Side chain substitutions in a minibinder against MhqR

The target is the HTH-type transcriptional regulator MhqR from Bacillus subtilis: MTEKSLKLFIVLSRAYRSINDHMNKHIHKHGLNPTEFAVLELLYHKGDQPLQQIGDKILLASGSITYVVDKLEQKELLIRKASPTDRRVTFAQITEKGIGLLNDIFPDHAAEIDEMISVLSEEEVEMCTEMLKRVGLNAKQFHNK

The starting minibinder is: SDGLSVEEQIQILYEQYKAAVAALEKAGEKDPDPYQQARQNYMFGVLDVLYRKFFGPDDEEQQ

Here is the predicted structure of the unmutated complex.
């Protein structure tokens, strides 16, 4: 079992790397780096977020989130807003230009992912998703302090 | 590789990782992506060494 678990971990890690490397090339074609894209994607799907919470969700140090938000604001892809309940809290909000950029990226993004996954049948995709979800939820219990 | 154990290869990768981070810090790099890339290069480098141990040559390289 130990050898089989190690092989599974290695294979999973290499598959992720291959998919991720390909998708990052797509992101770069639109003038973004992967962290900028991750911030925009978060705001697109989750709405306005406090800068601290963006950093936490994207695993950025506080100083790094400010730098990335500055770059995205300079590109006019997001804006800063004061919290309606606490003006000392800054939120990031994606702009119409940012939404438009992601709307250009997402169809190609989804198509590329689908093509790479297409070696699996629909049933295999569903089974793999469930198994990886179980492993991932179990792994969260070991999160370091 | 020839003459290097798995452990020796991993130690070389770790030293390369430390050097990459030190260079980024010295340059005052504030963008998180180069730091994340250095970490990923180390992590996937270790996995490549282990992959060759368990599976032999990488299937992608056999194209």
């Amino acid at each position: 079992m130990t050898e089989k678990s190690l092989k599974l971990f290695i294979v999973l890690s290499r598959a992720y790397r291959s998919i991720n490397d390909h998708m990052n090339k797509h992101i770069h074609k639109h003038g973004l780096n992967p962290t900028e894209f991750a911030v925009l994607e978060l705001l697109y799907h989750k709405g306005d977020q406090p800068l601290q919470q963006i950093g936490d969700k994207i695993l950025l140090a506080s100083g790094s989130i400010t730098y990335v938000v500055d770059k995205l604001e300079q590109k006019e892809l997001l804006i800063r807003k004061a919290s309606p309940t606490d003006r000392r809290v800054t939120f990031a909000q994606i702009t119409e230009k940012g939404i438009g950029l992601l709307n250009d990226i997402f169809p190609d993004h989804a198509a590329e992912i689908d093509e790479m996954i297409s070696v699996l049948s629909e049933e295999e995709v569903e089974m793999c998703t469930e198994m990886l979800k179980r492993v991932g939820l179990n792994a969260k219990q070991f999160h370091n302090k | 590789s020839d003459g290097l154990s798995v452990e020796e290869q991993i130690q070389i990768l770790y030293e390369q990782y430390k050097a990459a981070v030190a260079a980024l810090e010295k340059a005052g790099e504030k963008d998180p992506d180069p730091y994340q890339q250095a970490r990923q290069n180390y992590m996937f480098g270790v996995l490549d060494v282990l992959y060759r141990k368990f599976f032999g040559p990488d299937d992608e390289e056999q194209q």

None of these binders has been made or assayed; all structures and outcomes are computed.

What does L47I, in the binder's second helix, do to the starting design?

Prediction: Modelled binding is stronger. The start has no reliable placement on the target, whereas Ile47 sits against target Phe9, Ser13 and Arg14. Isoleucine is leucine's size but branches nearer the backbone, so shape probably matters. This variant becomes the incumbent, the best design so far and the basis for the next step.

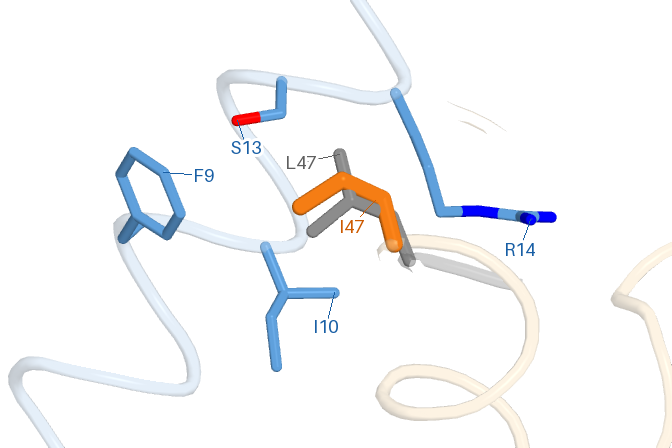
L47I, with the old side chain gray, the new one orange and target Phe9, Ile10, Ser13 and Arg14 blue. These views use one predicted model apiece and draw its polar contacts as dashes; some don't hold up in repeat predictions, and the text doesn't count them.

How does D33Q, early in the second helix, compare?

Prediction: Predicted binding is about the same, and the incumbent stays. Like aspartate, Gln33 touches target Asn33 and hydrogen bonds to Thr35, backbone included; it also reaches target Pro34. Those bonds apparently need no negative charge.

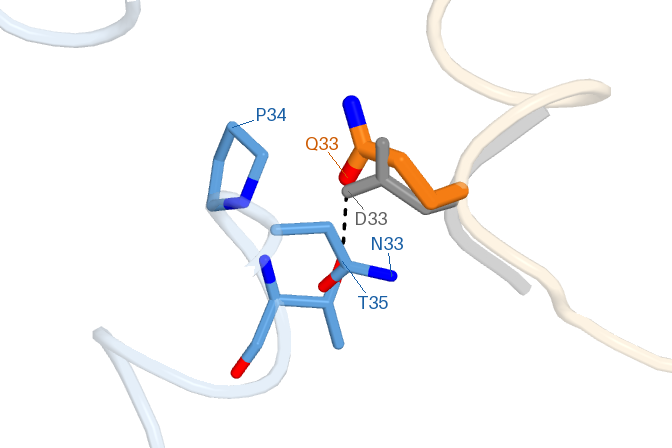
D33Q beside target Asn33, Pro34 and Thr35.

What comes of E29M in the loop between the helices, with P32L and F44W in the second helix?

Prediction: By the model, binding is about as likely as before, and none is kept. Trp44 meets target Ser13 and Arg17 as phenylalanine does, and binder position 29 still has no steady partner. Leu32 gives up proline's contacts with target Thr35, Leu60, Ser64 and Val68, the binder shifts, and its loop leaves target Tyr67. The contacts do not explain why these losses cost so little.

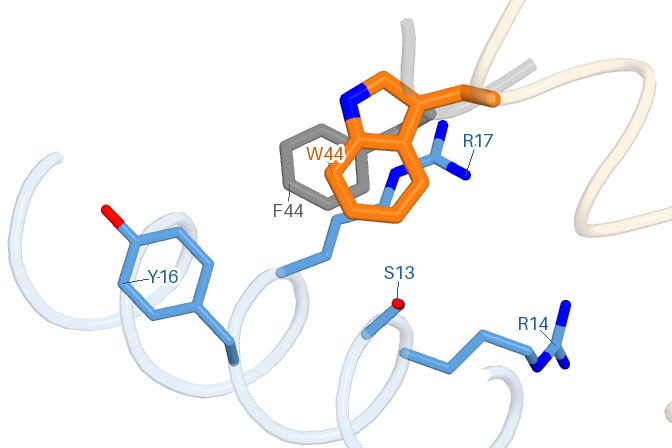
F44W among target Ser13, Arg14, Tyr16 and Arg17.

What if K30P in the loop accompanies Q36I and I47V in the second helix?

Prediction: The design is more likely to bind, by the model, and all three substitutions carry forward. Pro30 retains lysine's contact with target Tyr67 and may stiffen the loop. Ile36 trades a hydrogen bond to target Thr35 for glancing contact with Thr35 and Leu60. Val47, branched like isoleucine, keeps target Ser13 and Arg14 and meets Ile10 instead of Phe9. No single substitution can be credited.

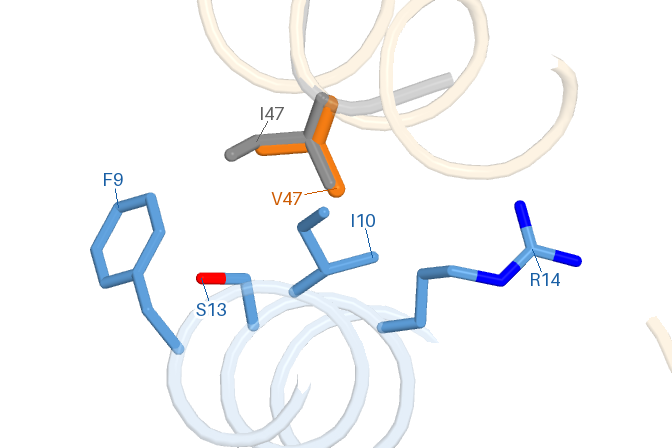
I47V against target Phe9, Ile10, Ser13 and Arg14.

What is the effect of Q37L in the second helix?

Prediction: Computed binding hardly changes, so Gln37 stays. Glutamine only grazes target Pro34 and leucine finds no lasting partner, suggesting a peripheral position.

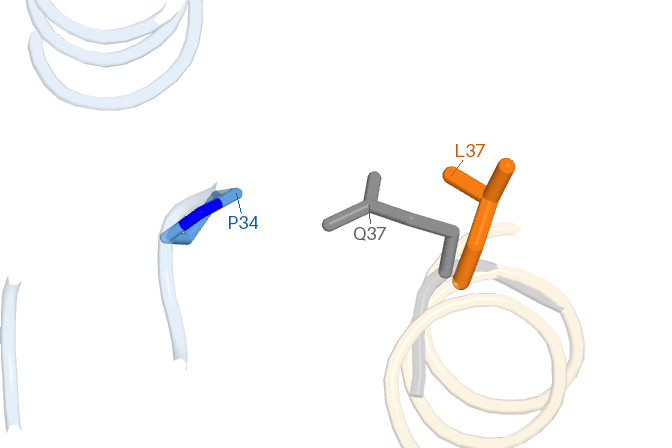
Q37L near target Pro34.

How do Q40Y, M43F and F54Y, all along the second helix, fare together?

Prediction: They give stronger predicted binding and join the incumbent. Neither Gln40 nor Met43 holds a steady contact. Tyr40, however, lies against target Arg17 and Asp21 and hydrogen bonds to Asn20 and Asp21, while Phe43 brushes target Phe9 and Ser13. Tyr54 keeps target Glu3, Lys7 and Ile10 but loses Leu6. Binder Asp48 and Asp58 gain salt bridges to target Arg17 and Arg14, respectively. Tyr40's ring and hydroxyl plausibly help, though this step does not isolate them.

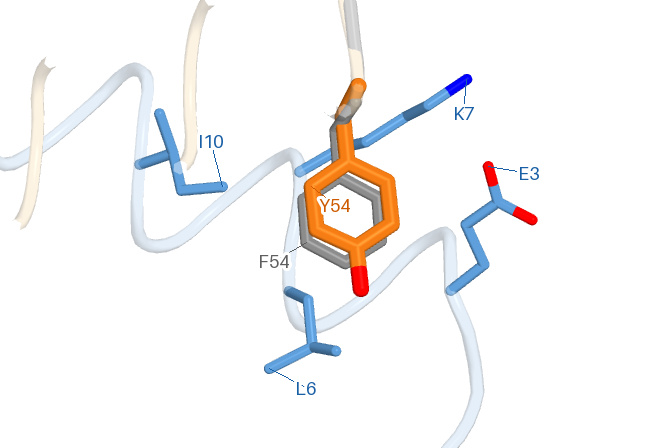
F54Y beside target Glu3, Leu6, Lys7 and Ile10.

What happens with Y51M, late in the second helix?

Prediction: Binding is predicted to be weaker, and Tyr51 remains. Both side chains touch target Ile10 and Arg14, but a broad ring may cover them better than flexible methionine. Farther away, binder Asp33 loses part of its hold on target Thr35.

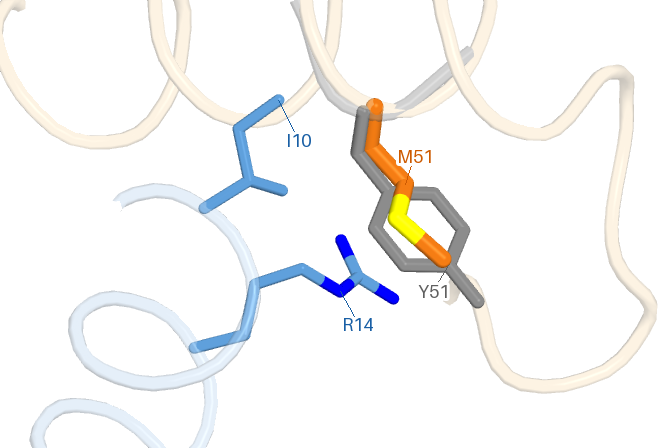
Y51M against target Ile10 and Arg14.

What about Q16R in the first helix, with D33E and Y40D in the second?

Prediction: The model finds binding about equally likely, leaving the incumbent in place. Binder position 16 has no steady contact either way, and Glu33 preserves the hydrogen bonds to target Thr35. Asp40 loses tyrosine's contacts with target Arg17, Asn20 and Asp21, which cautions against crediting Tyr40 alone for the earlier gain.

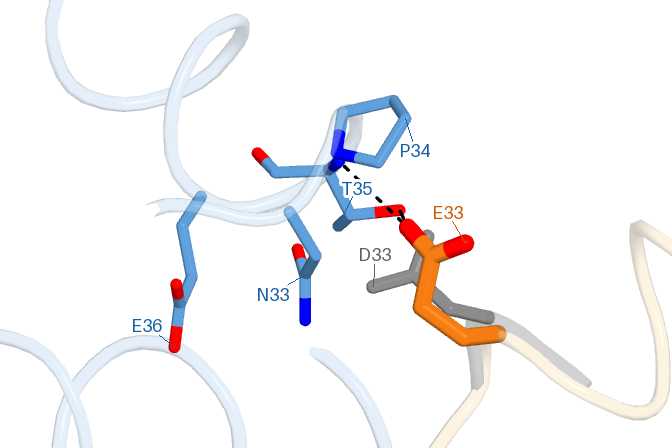
D33E beside target Asn33, Pro34, Thr35 and Glu36.

And if Y40D comes with the loop substitutions E29N and P30K?

Prediction: This combination is less likely to bind, by the model, and is dropped. Binder position 29 stays unengaged, and Lys30 touches target Tyr67 as proline does. Asp40 replaces tyrosine's contacts with a backbone hydrogen bond to target Arg17. The bridges from binder Asp48 to target Arg17 and binder Asp58 to target Arg14 disappear, although binder Asp59 picks up the latter arginine. These losses may contribute, but the cause is not isolated.

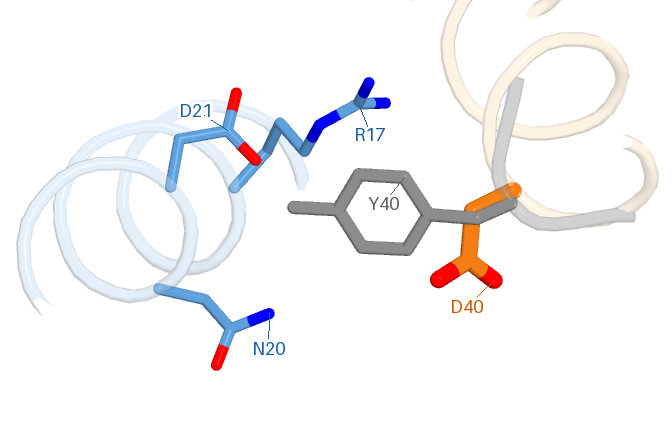
Y40D near target Arg17, Asn20 and Asp21.

What does K26A do in the first helix?

Prediction: Predicted binding is slightly stronger, and Ala26 enters the incumbent. Neither residue steadily touches the target, so contacts offer no explanation; alanine's preference for helices may help.

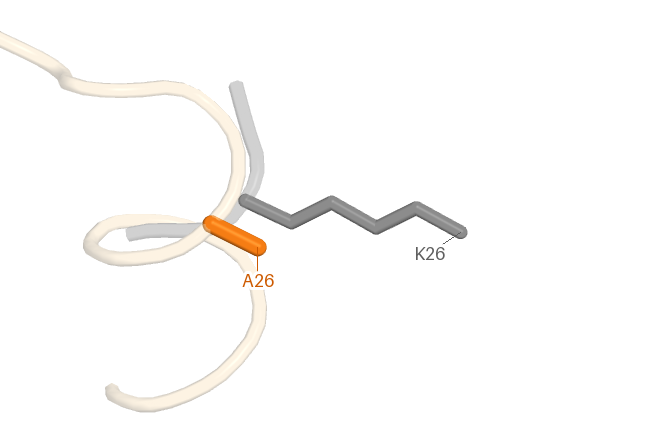
K26A, with no target residue near enough to draw.

How does the second helix take V47W?

Prediction: Binding becomes far less likely in the model, and Val47 is retained. Valine nestles against target Ser13 and Arg14, whereas the tryptophan variant cannot be placed with confidence. Its large rings probably do not fit between the helix and the target.

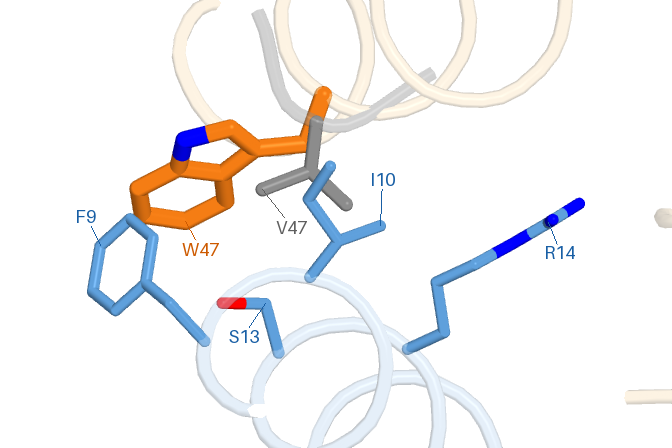
V47W with target Phe9, Ile10, Ser13 and Arg14.

What does the loop substitution P30K do alone?

Prediction: Expected binding is essentially unchanged, and Pro30 stays. Either residue rests on target Tyr67, so proline's rigidity seems unnecessary here.

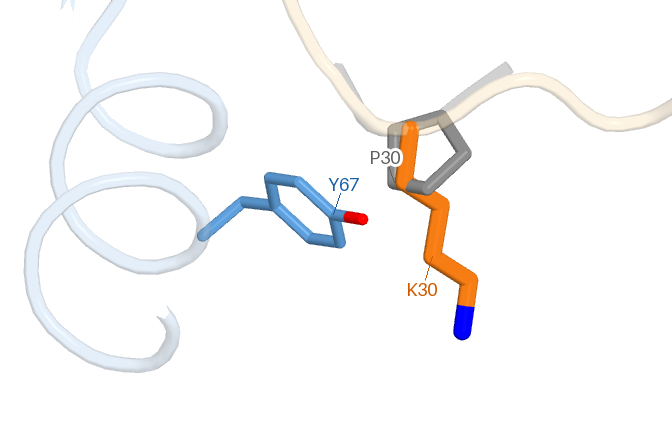
P30K beside target Tyr67.

What follows from Y54E, near the end of the second helix?

Prediction: Modelled binding is far weaker, and the substitution is discarded. Tyr54 covers target Glu3, Lys7 and Ile10; with glutamate, no dependable binding arrangement emerges. Losing the ring and bringing negative charge toward target Glu3 could both hurt.

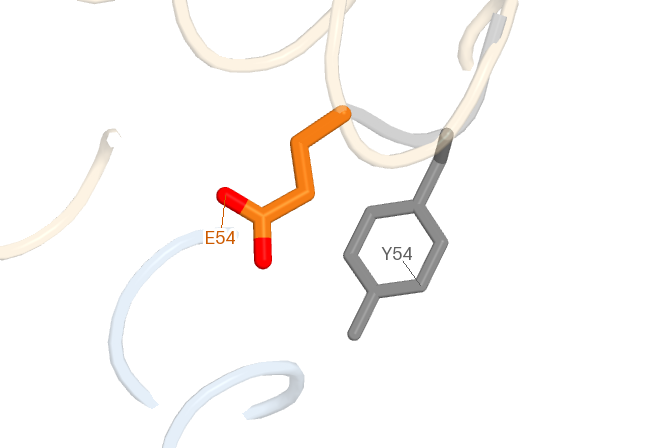
Y54E, with the old binder laid onto the new pose and no target residue near enough to draw.

How does V47L, in the second helix, compare with the incumbent?

Prediction: It is far less likely to bind, by the model, so valine stays. Leu47 touches target Ile10 instead of Ser13 and Arg14. Binder Phe44 also loses target Tyr16, and binder Leu50 loses target Ile10. As in the first step, the site appears to prefer branching at the beta carbon, next to the backbone.

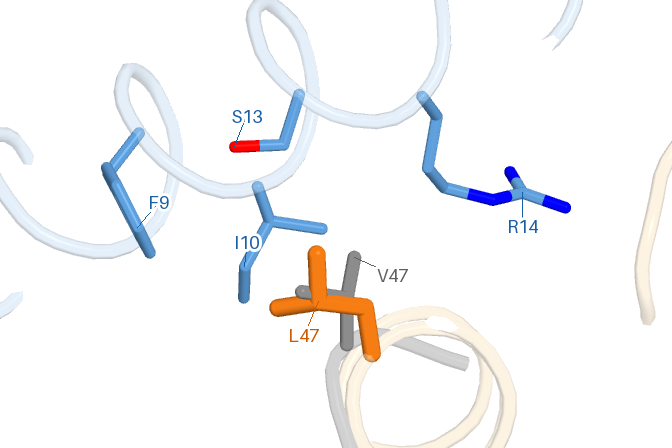
V47L among target Phe9, Ile10, Ser13 and Arg14.

What results from P32H, Y51D and F55P, toward the two ends of the second helix?

Prediction: Computed binding is far weaker, and none carries forward. In the incumbent, Pro32 meets target Leu60, Ser64 and Val68, Tyr51 meets target Ile10 and Arg14, and Phe55 meets target Lys7, Ile10 and Val11. The variant has no trustworthy placement. Two aromatic contacts are removed and Pro55 may disrupt the helix, but the effects cannot be separated.

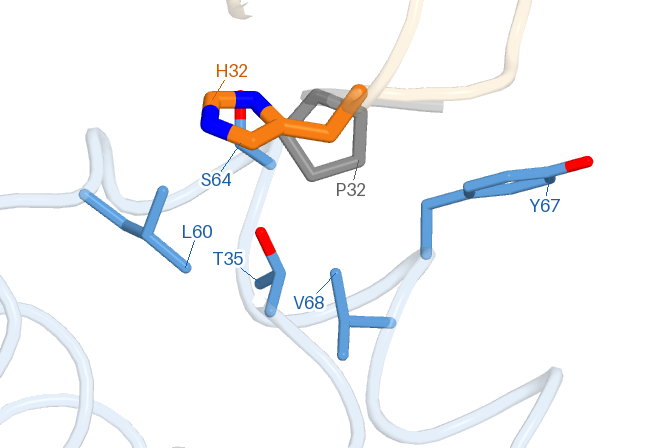
P32H with target Thr35, Leu60, Ser64, Tyr67 and Val68.

What if P30K in the loop joins D33E and Y40D in the second helix?

Prediction: Predicted binding is probably weaker, and the incumbent stands. Lys30 keeps target Tyr67 and Glu33 still bonds to target Thr35, while Asp40 loses all of tyrosine's contacts. That loss is a plausible cause, though an earlier combination tolerates it.

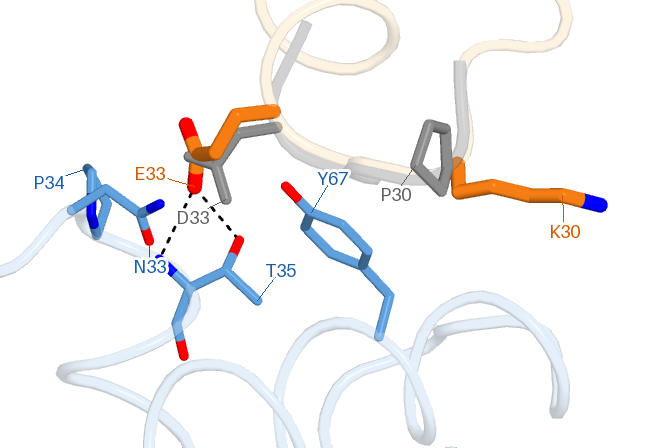
D33E and P30K near target Asn33, Pro34, Thr35 and Tyr67.

How does Y51Q fare in the second helix?

Prediction: The model gives weaker binding, so Tyr51 is kept. Gln51 still touches target Ile10 and adds a hydrogen bond to Lys7, but leaves Arg14. Binder Tyr54 also loses target Glu3, Lys7 and Ile10. Together with the methionine result, this suggests that the ring matters.

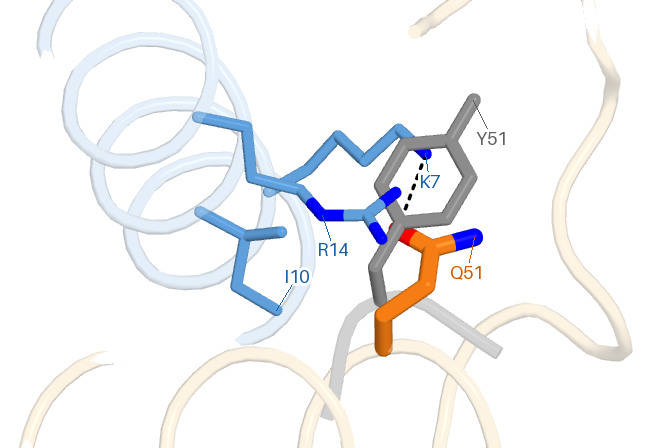
Y51Q beside target Lys7, Ile10 and Arg14.

What is the effect of D48E, also in the second helix?

Prediction: Predicted binding stays about level, and Asp48 remains. Aspartate forms salt bridges with target Arg14 and Arg17, while the longer glutamate pairs with and lies against Arg14 alone. Keeping the negative charge may be enough.

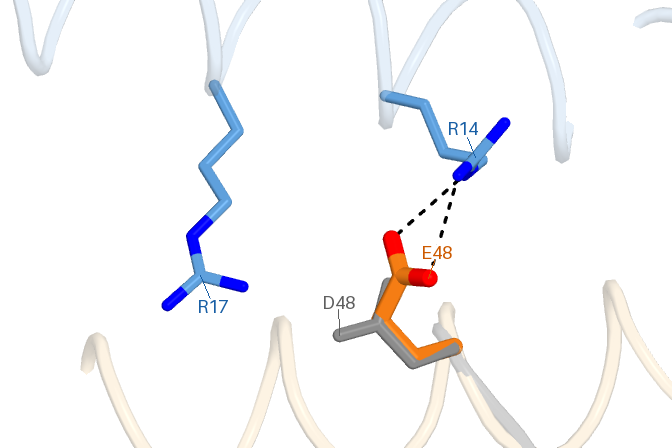
D48E near target Arg14 and Arg17.

The best design overall carries K26A, K30P, Q36I, Q40Y, M43F, L47V and F54Y. Its predicted binding is far stronger than the start's, and its interface is modelled with moderate confidence. Its sequence is: SDGLSVEEQIQILYEQYKAAVAALEAAGEPDPDPYIQARYNYFFGVVDVLYRKYFGPDDEEQQ

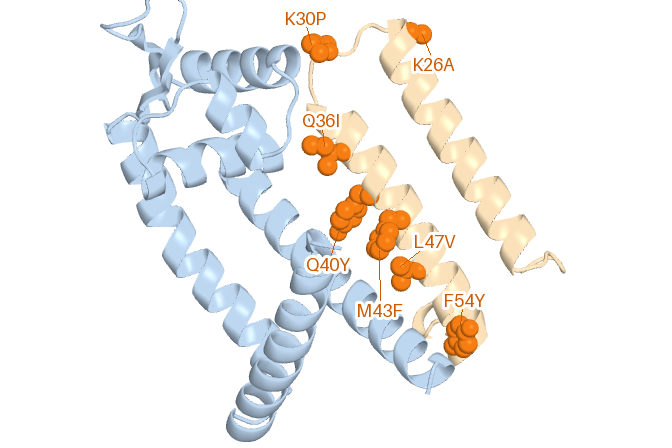
The final complex, with the target pale blue, the binder pale orange and side chains that differ from the start as orange spheres.

What does MhqR want from a binder?

The predictions favor a helix with a compact, beta-branched residue, valine or isoleucine, at binder position 47 against target Ser13 and Arg14. They favor aromatic rings at binder positions 51 and 54, covering target Ile10 and the nearby charged side chains, with binder Leu50 and Phe55 completing that patch. Phenylalanine at binder position 44 covers target Ser13, Tyr16 and Arg17, while acidic residues at binder positions 48 and 58 pair with the target's arginines.

Toward the other end, binder Pro32 rests on target Leu60, Ser64 and Val68, position 33 accepts several hydrogen bonding partners for target Thr35, and the loop meets target Tyr67 with either proline or lysine at position 30. Binder Tyr40 looks useful, on mixed evidence. The predictions argue against leucine or tryptophan at binder position 47, methionine or glutamine at 51, glutamate at 54, and the combination of P32H, Y51D and F55P.